Edits to a minibinder against a TNase-like domain-containing protein

The target is a TNase-like domain-containing protein from unclassified Caudoviricetes.

Target sequence, possibly one domain of the protein: MSISLYNYKINVIRVIDGDTIYAEIDLGFNIRIKDYIRFDGVDTPETRGSTATDLGQWAKMYTSLWLRGLEGQFDELKTLNLDEAWSKVPRSDTGPWLTNLYLDSKSYNDREKYGRILGYIYRNEALSLNTRLLQEGLKK

Starting binder sequence: LVEKLKAKFKFVRNLIMGAKKDKKKQKYLLRVMKQLFKKQKKPLAKTKEGRKAWKEFKKFYKKTKKEAYS

Predicted starting complex, target first:
């Protein structure tokens, strides 16, 4: 577990891409904000537009599974075509999500000019989702 | 306590400054920062150091608000 002054409990609202989620961030004192979180050090392929690839869809699926504690299913799902694999995964905006998720936020002076938050997503494990995506080869 | 609060204020400030193209989001985040510092008054009032810190958070909010609207 990283000890950081920028560590916040989060609740997932929706998975956007393999490296981006929309989440509720707990600032404490019963104060919460909702914003996009970009995973630092990871650049998963696009899922939309002219540059979209199947690898982007697989990355989004891994992130969707990991945030539910279901990433163990990923190797088997990869043996299927994308449409069939997706039929076995909950929708990107539907729970249940893990309740032990934390953001280790990077200083907000990065290339994110839209007010997106950049950081690392953890659960009760040493390795972040950021690292797990890289280990799975789900990057550009 | 005080160091974690400083980090939260910096976190929210960075979001406010990153949202200059979105006035609605800036106003929302400024309200969040205002709530954060106001809710610290009672917890921090228990010590001399805490009362000093609260005044600094209030100044930080006012400076952030001025910068956001400039």

All structures and outcomes here are computed predictions, and none rests on a binding measurement.

Round 1 changes A to Y at position 7 and L to W at position 15, both in the binder's first helix. The variant ranks worse, so the starting design remains the reference, the best design so far. In the reference, binder A7 lies against target L5 and Y6, and binder L15 against target I117. The variant cannot be placed reliably on the target. One or both rings may be too bulky for these sites.

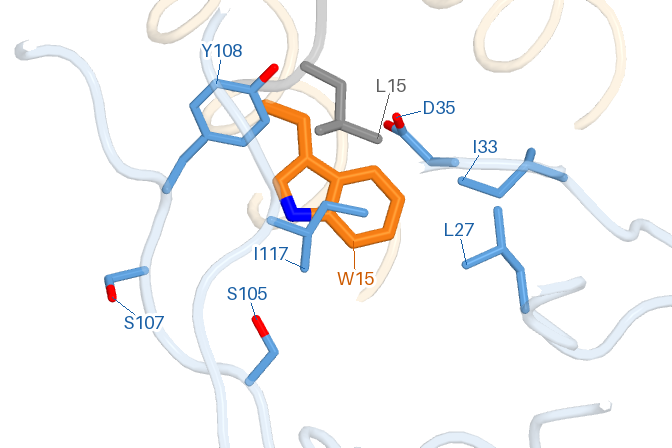
L to W at position 15 near target Y108 and I117, with the old side chain gray, the new one orange and target residues blue. Each close-up shows one of several predicted models, with close polar atoms joined by dashes; the text follows the consensus of the predictions, so the two can differ.

Round 2 changes K to L at position 4 in the first helix and Q to E at position 35 in the second. The modelled interface improves greatly, and both edits enter the reference. Binder K4 and Q35 only graze target L5 and I31, respectively, whereas L4 and E35 pack against them. Elsewhere, binder K8 meets target F29, and K10 and the backbone of A7 gain hydrogen bonds to target N109. Leucine plausibly suits a nonpolar partner better than charged lysine does, although the edits are not tested separately.

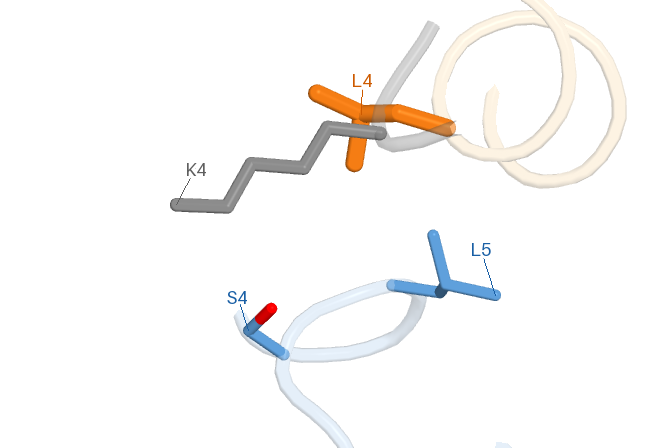
K to L at position 4, beside target S4 and L5.

In round 3, the first helix receives V to L at position 12 and L to I at position 15. The result ranks worse and is set aside. Binder L12 makes fuller contact with target L27 than valine does. Binder I15 keeps target I117 but loses the packing and backbone hydrogen bond that L15 makes with target Y108, and binder E3 leaves target L5. These losses may outweigh the added packing, but either edit could cause them.

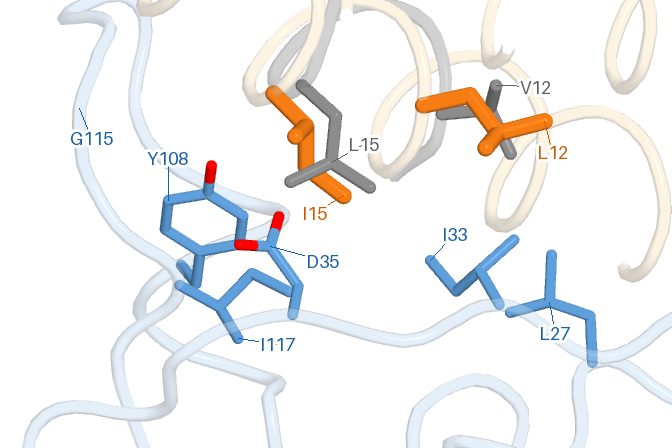
V to L at position 12 and L to I at position 15, with target L27, Y108 and I117.

Round 4 pairs K to Q at position 10 in the first helix with K to Y at position 65 in the third. The pair is predicted to weaken binding greatly and is dropped. Binder K10 hydrogen bonds to the backbone of target N109, whereas Q10 rests on target Y108 instead. Binder A7 also loses its bond to N109. Neither residue at position 65 touches the target consistently, which makes position 10 the likelier cause.

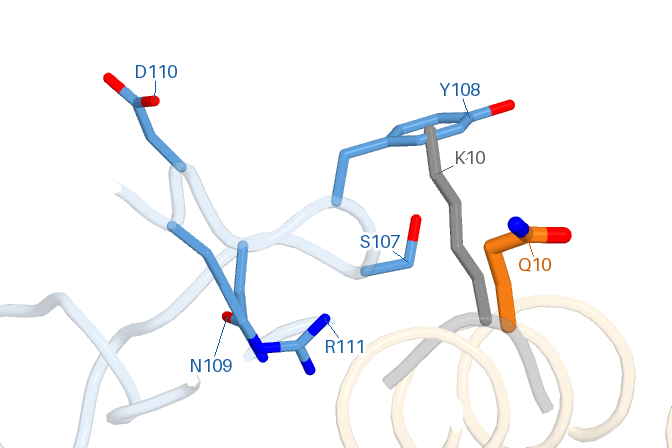
K to Q at position 10, near target Y108 and N109.

Round 5 introduces L to F at position 4 and, in the second helix, L to W at position 36. This design ranks far worse than the reference. There, binder L4 contacts target L5, and binder L36 sits against target F29 and I31. The variant has no dependable binding pose. Both replacements are hydrophobic, so size or shape is a plausible problem at one or both sites.

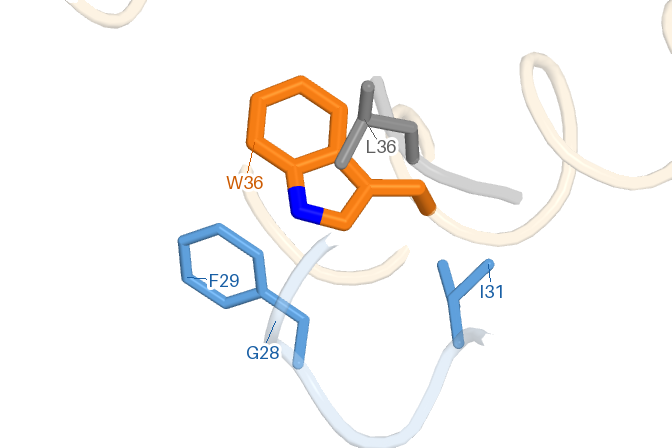
L to W at position 36 near target F29 and I31, with the variant overlaid on the reference pose.

Round 6 changes L to Y at position 15 and L to R at position 36. The modelled interface deteriorates sharply, and both leucines stay. Binder L15 ordinarily covers target Y108 and I117, and binder L36 covers target F29 and I31. The variant's placement is too uncertain to assign contacts, but a larger ring and a charge may both fit poorly on these largely nonpolar patches.

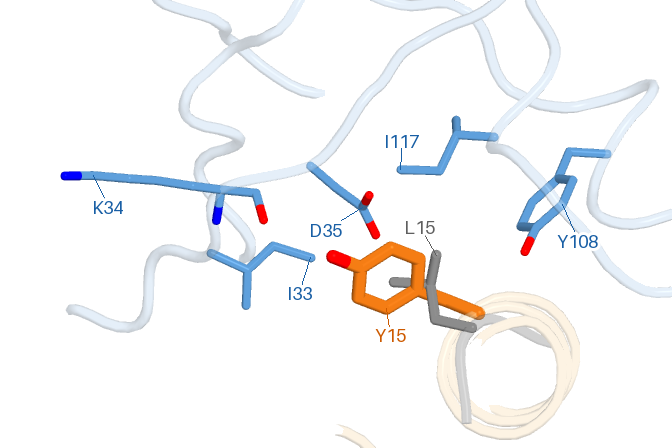
L to Y at position 15 near target Y108 and I117, with the variant overlaid on the reference pose.

Round 7 makes two first-helix edits, L to M at position 15 and M to L at position 17. The variant ranks far worse and is discarded. Binder M15 retains target I117 and reaches I33 and D35, but gives up Y108. Binder M17 lies on target Y114, whereas L17 only brushes target R111. The hydrogen bonds to target N109 also disappear, suggesting a looser hold on this whole stretch.

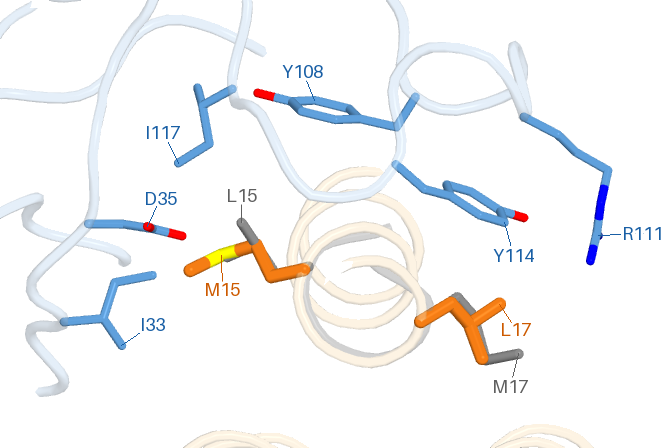
L to M at position 15 and M to L at position 17, with target I33, Y108, Y114 and I117.

Round 8 combines L to K at position 4 with L to I at position 15. Predicted binding weakens greatly, leaving the reference unchanged. The restored lysine scarcely reaches target L5. Binder I15 keeps target I117 but not Y108, and binder N14 loses its hydrogen bond to the Y108 backbone. The drop exceeds that of round 3, which also contains I15, consistent with a useful role for leucine at position 4.

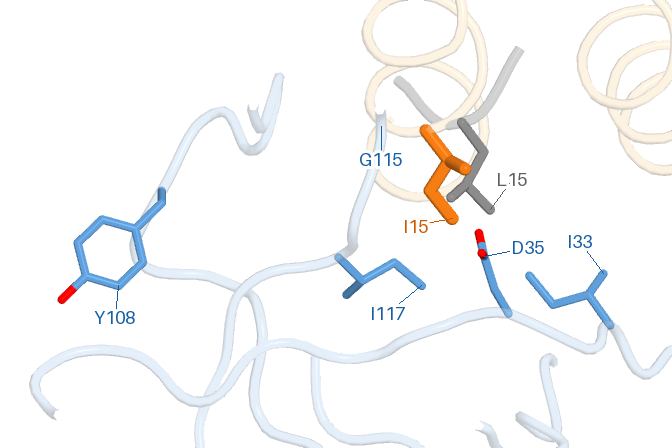
L to I at position 15, with target I33, Y108 and I117.

In round 9, the second helix receives K to V at position 25 and Q to F at position 40. The design ranks far worse, and neither edit is kept. In the reference, binder K25 forms a salt bridge with target D35, and binder Q40 leans on target F29. Valine cannot supply that charge pair, and phenylalanine may crowd F29, but no trustworthy pose emerges to distinguish these explanations.

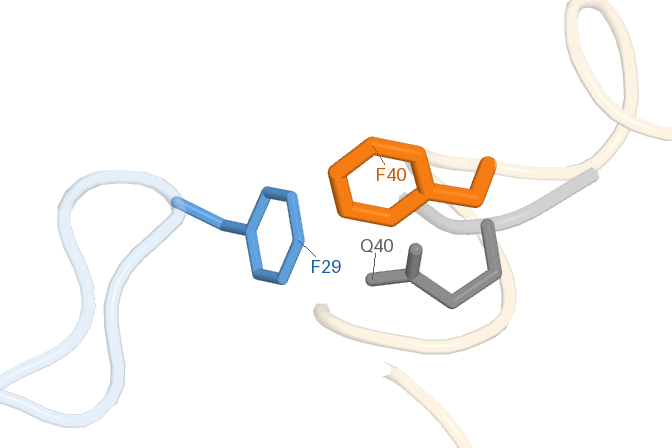
Q to F at position 40, beside target F29.

Round 10 changes N to Q at position 14 in the first helix and V to Y at position 32 in the second. The modelled interface deteriorates severely, so the reference stands. Binder N14 hydrogen bonds with target Y108 and packs against it and Y114, while binder V32 meets target I33. The variant's contacts are unresolved. A longer amide could spoil the hydrogen-bond geometry, and tyrosine could overfill the valine's space.

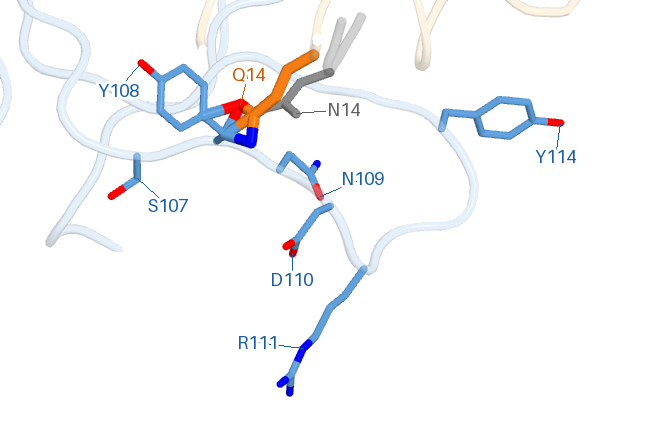
N to Q at position 14, near target Y108, N109 and Y114.

Round 11 combines L to I at position 15 with Q to T at position 40. The variant ranks better and becomes the reference. Here binder I15 preserves the packing with target Y108 and I117 and the backbone hydrogen bond to Y108. Binder T40 touches target F29, as glutamine does. Binder F11 gains target I25, while binder K8 loses target F29. These modest shifts do not clearly explain the gain. Comparison with rounds 3 and 8 suggests that the fit of I15 depends on the accompanying edit.

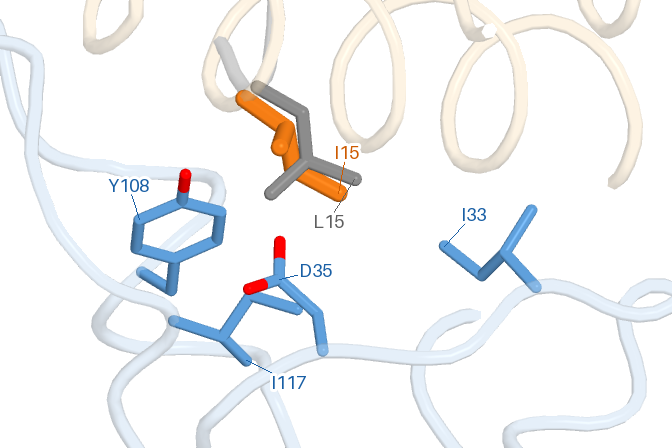
L to I at position 15, among target I33, D35, Y108 and I117.

Round 12 applies K to Q at position 10 and K to Y at position 65 to the new reference. The pair is predicted to weaken binding and is not retained. As in round 4, binder position 10 trades target N109 for Y108, and position 65 has no lasting contact. Hydrogen bonds from binder A7 to target N109 and from binder R13 to target Y114 are lost. The repetition suggests that lysine's long, hydrogen-donating side chain suits the N109 backbone.

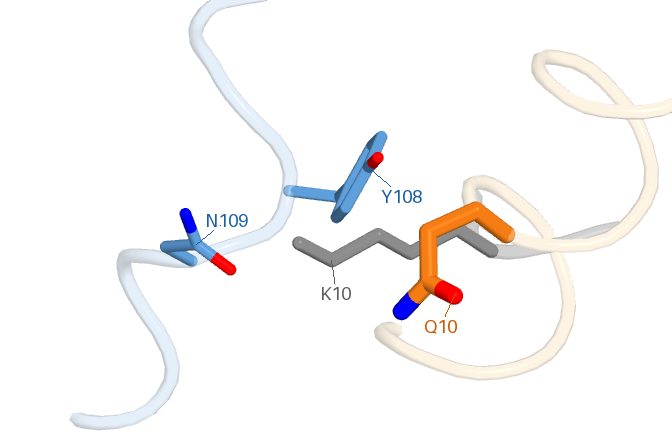
K to Q at position 10, beside target Y108 and N109.

Round 13 changes A to L at position 7 and I to A at position 15. The result ranks far worse than the reference. Binder L7 keeps target Y6 and reaches Y108, but loses the alanine's contacts with target L5 and N109. Binder A15 leaves target Y108 and I117 and merely skims D35. Added bulk at position 7 may displace the helix, while alanine at position 15 probably leaves nonpolar surface uncovered.

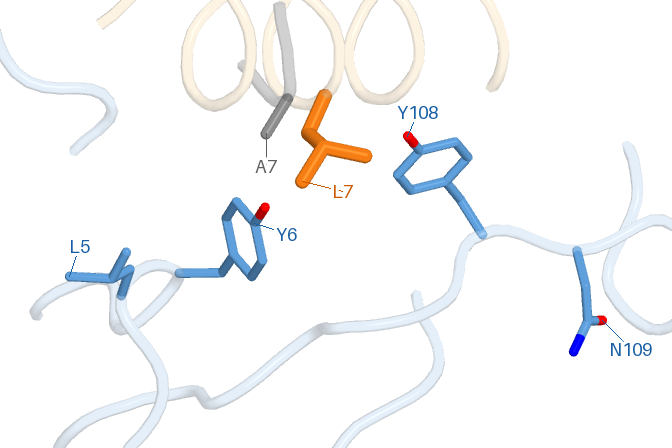
A to L at position 7, with target L5, Y6, Y108 and N109.

Round 14 introduces K to G at position 8 in the first helix and K to I at position 39 in the second. Binding is predicted to weaken greatly, and both lysines stay. Binder K8 and K39 hydrogen bond to the target backbone at L27 and F29, respectively, and also contribute packing. No reliable arrangement is found for the variant. Neither replacement has a side-chain donor, and glycine may also destabilize the helix.

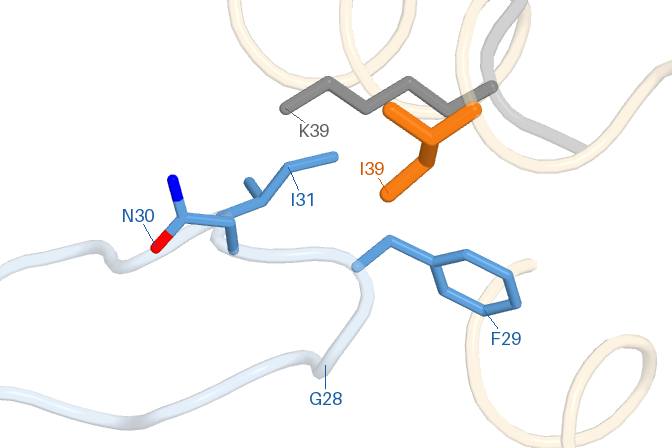
K to I at position 39 near target F29 and I31, with the variant overlaid on the reference pose.

Round 15 changes I to L at position 15 and M to I at position 17. The modelled interface deteriorates, and the edits are dropped. Binder L15 still contacts target Y108 and I117, and binder I17 still contacts target Y114. However, the backbone hydrogen bond from position 15 to Y108 is lost, and binder F11 loses target I25 and L103. Altered side-chain branching may shift how the helix sits.

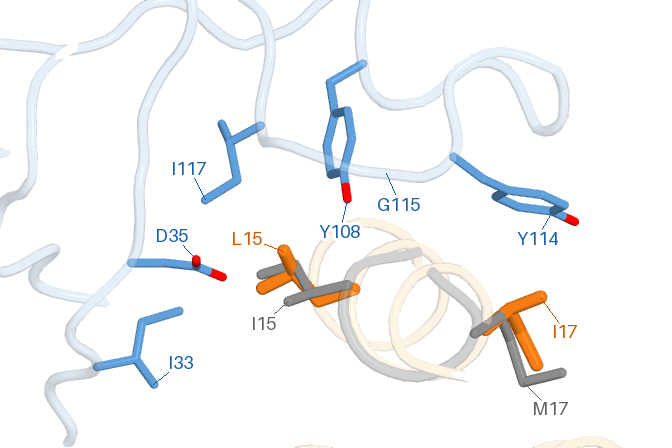
I to L at position 15 and M to I at position 17, with target Y108, Y114 and I117.

In round 16, the first helix receives E to D at position 3 and N to Y at position 14. This variant ranks worse than the reference. Binder D3 maintains contact with target L5. Binder Y14 exchanges target Y108 and Y114 for S107, D110, G115 and a hydrogen bond to the R116 backbone. Binder A7 and K10 lose their bonds to target N109, so the ring's new contacts apparently fail to compensate.

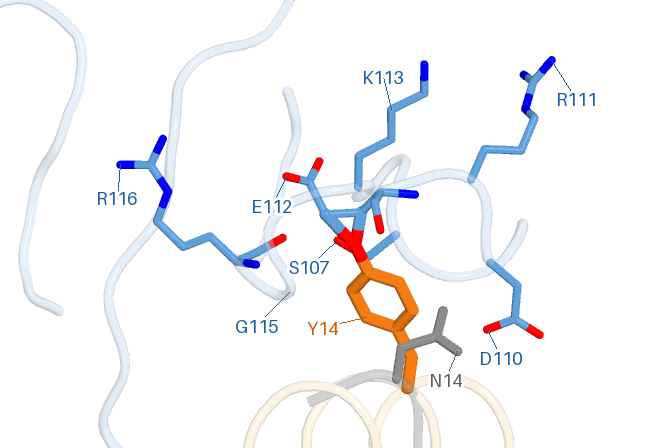
N to Y at position 14, with target S107, D110, G115 and R116.

Round 17 changes L to V at position 5 and G to I at position 18, both in the first helix. The design ranks far worse and is set aside. Binder V5 keeps the contact with target F29. Binder G18 lightly touches target Y114 and G115, whereas I18 packs against target R111 and G115. Binder K8 loses target Y8, and the hydrogen bonds to target N109 vanish. The added side chain may wedge the helix away from these partners, though the edit at position 5 could also contribute.

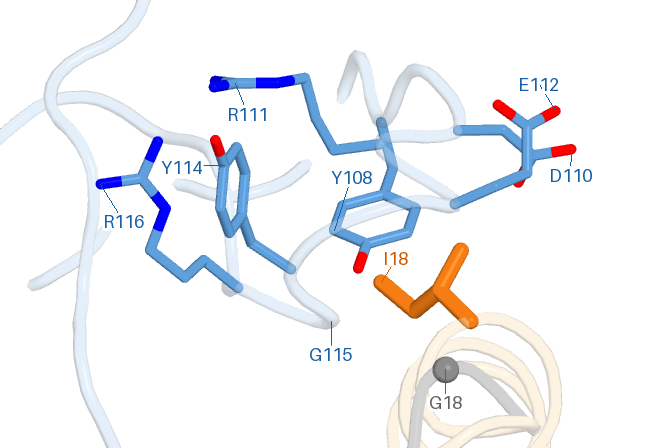
G to I at position 18, near target R111, Y114 and G115.

The best design overall is the reference from round 11. It carries K to L at position 4, L to I at position 15, Q to E at position 35 and Q to T at position 40. It ranks far better than the start, and its interface is predicted with confidence.

Final binder sequence: LVELLKAKFKFVRNIIMGAKKDKKKQKYLLRVMKELFKKTKKPLAKTKEGRKAWKEFKKFYKKTKKEAYS

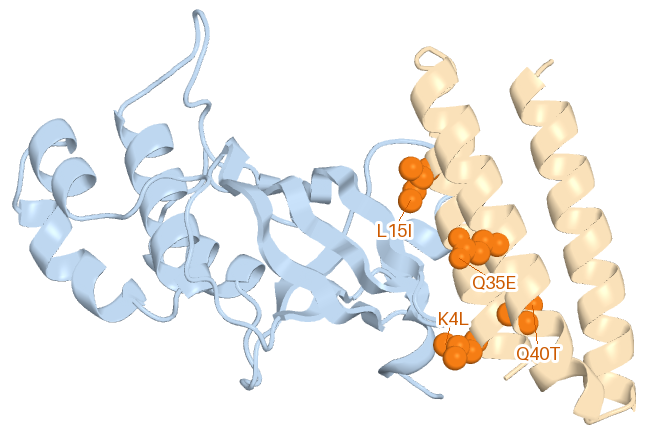
The final complex, with the target pale blue, the binder pale orange and side chains that differ from the start as orange spheres.

The predictions favor a binder that covers the target's nonpolar patches with two helices and adds hydrogen bonds to its backbone. On the first helix, they favor an aliphatic L4 against target L5 and a small A7 beside target L5 and Y6. Binder F11, never edited, sets an aromatic ring among target Y8, I25, L27, L103, Y108 and I117. Position 15 suits a branched aliphatic residue against target Y108 and I117, with isoleucine preferred when paired with T40. Binder K8, K10 and N14 supply hydrogen bonds to the target backbone at L27, N109 and Y108, respectively, and binder M17 covers target Y114.

On the second helix, the favored design places medium-sized V32, E35, L36 and T40 along target F29, I31 and I33. Binder K25 pairs with target D35, and binder K39 bonds to the target F29 backbone. Because all edits come in pairs, these individual preferences remain inferences. The predictions argue against added bulk at positions 7, 14, 18, 32 and 36, against aromatic rings or alanine at position 15, and against removing the lysines at positions 8, 10, 25 and 39. They also disfavor new contacts that come at the cost of the hydrogen bonds to target Y108 and N109.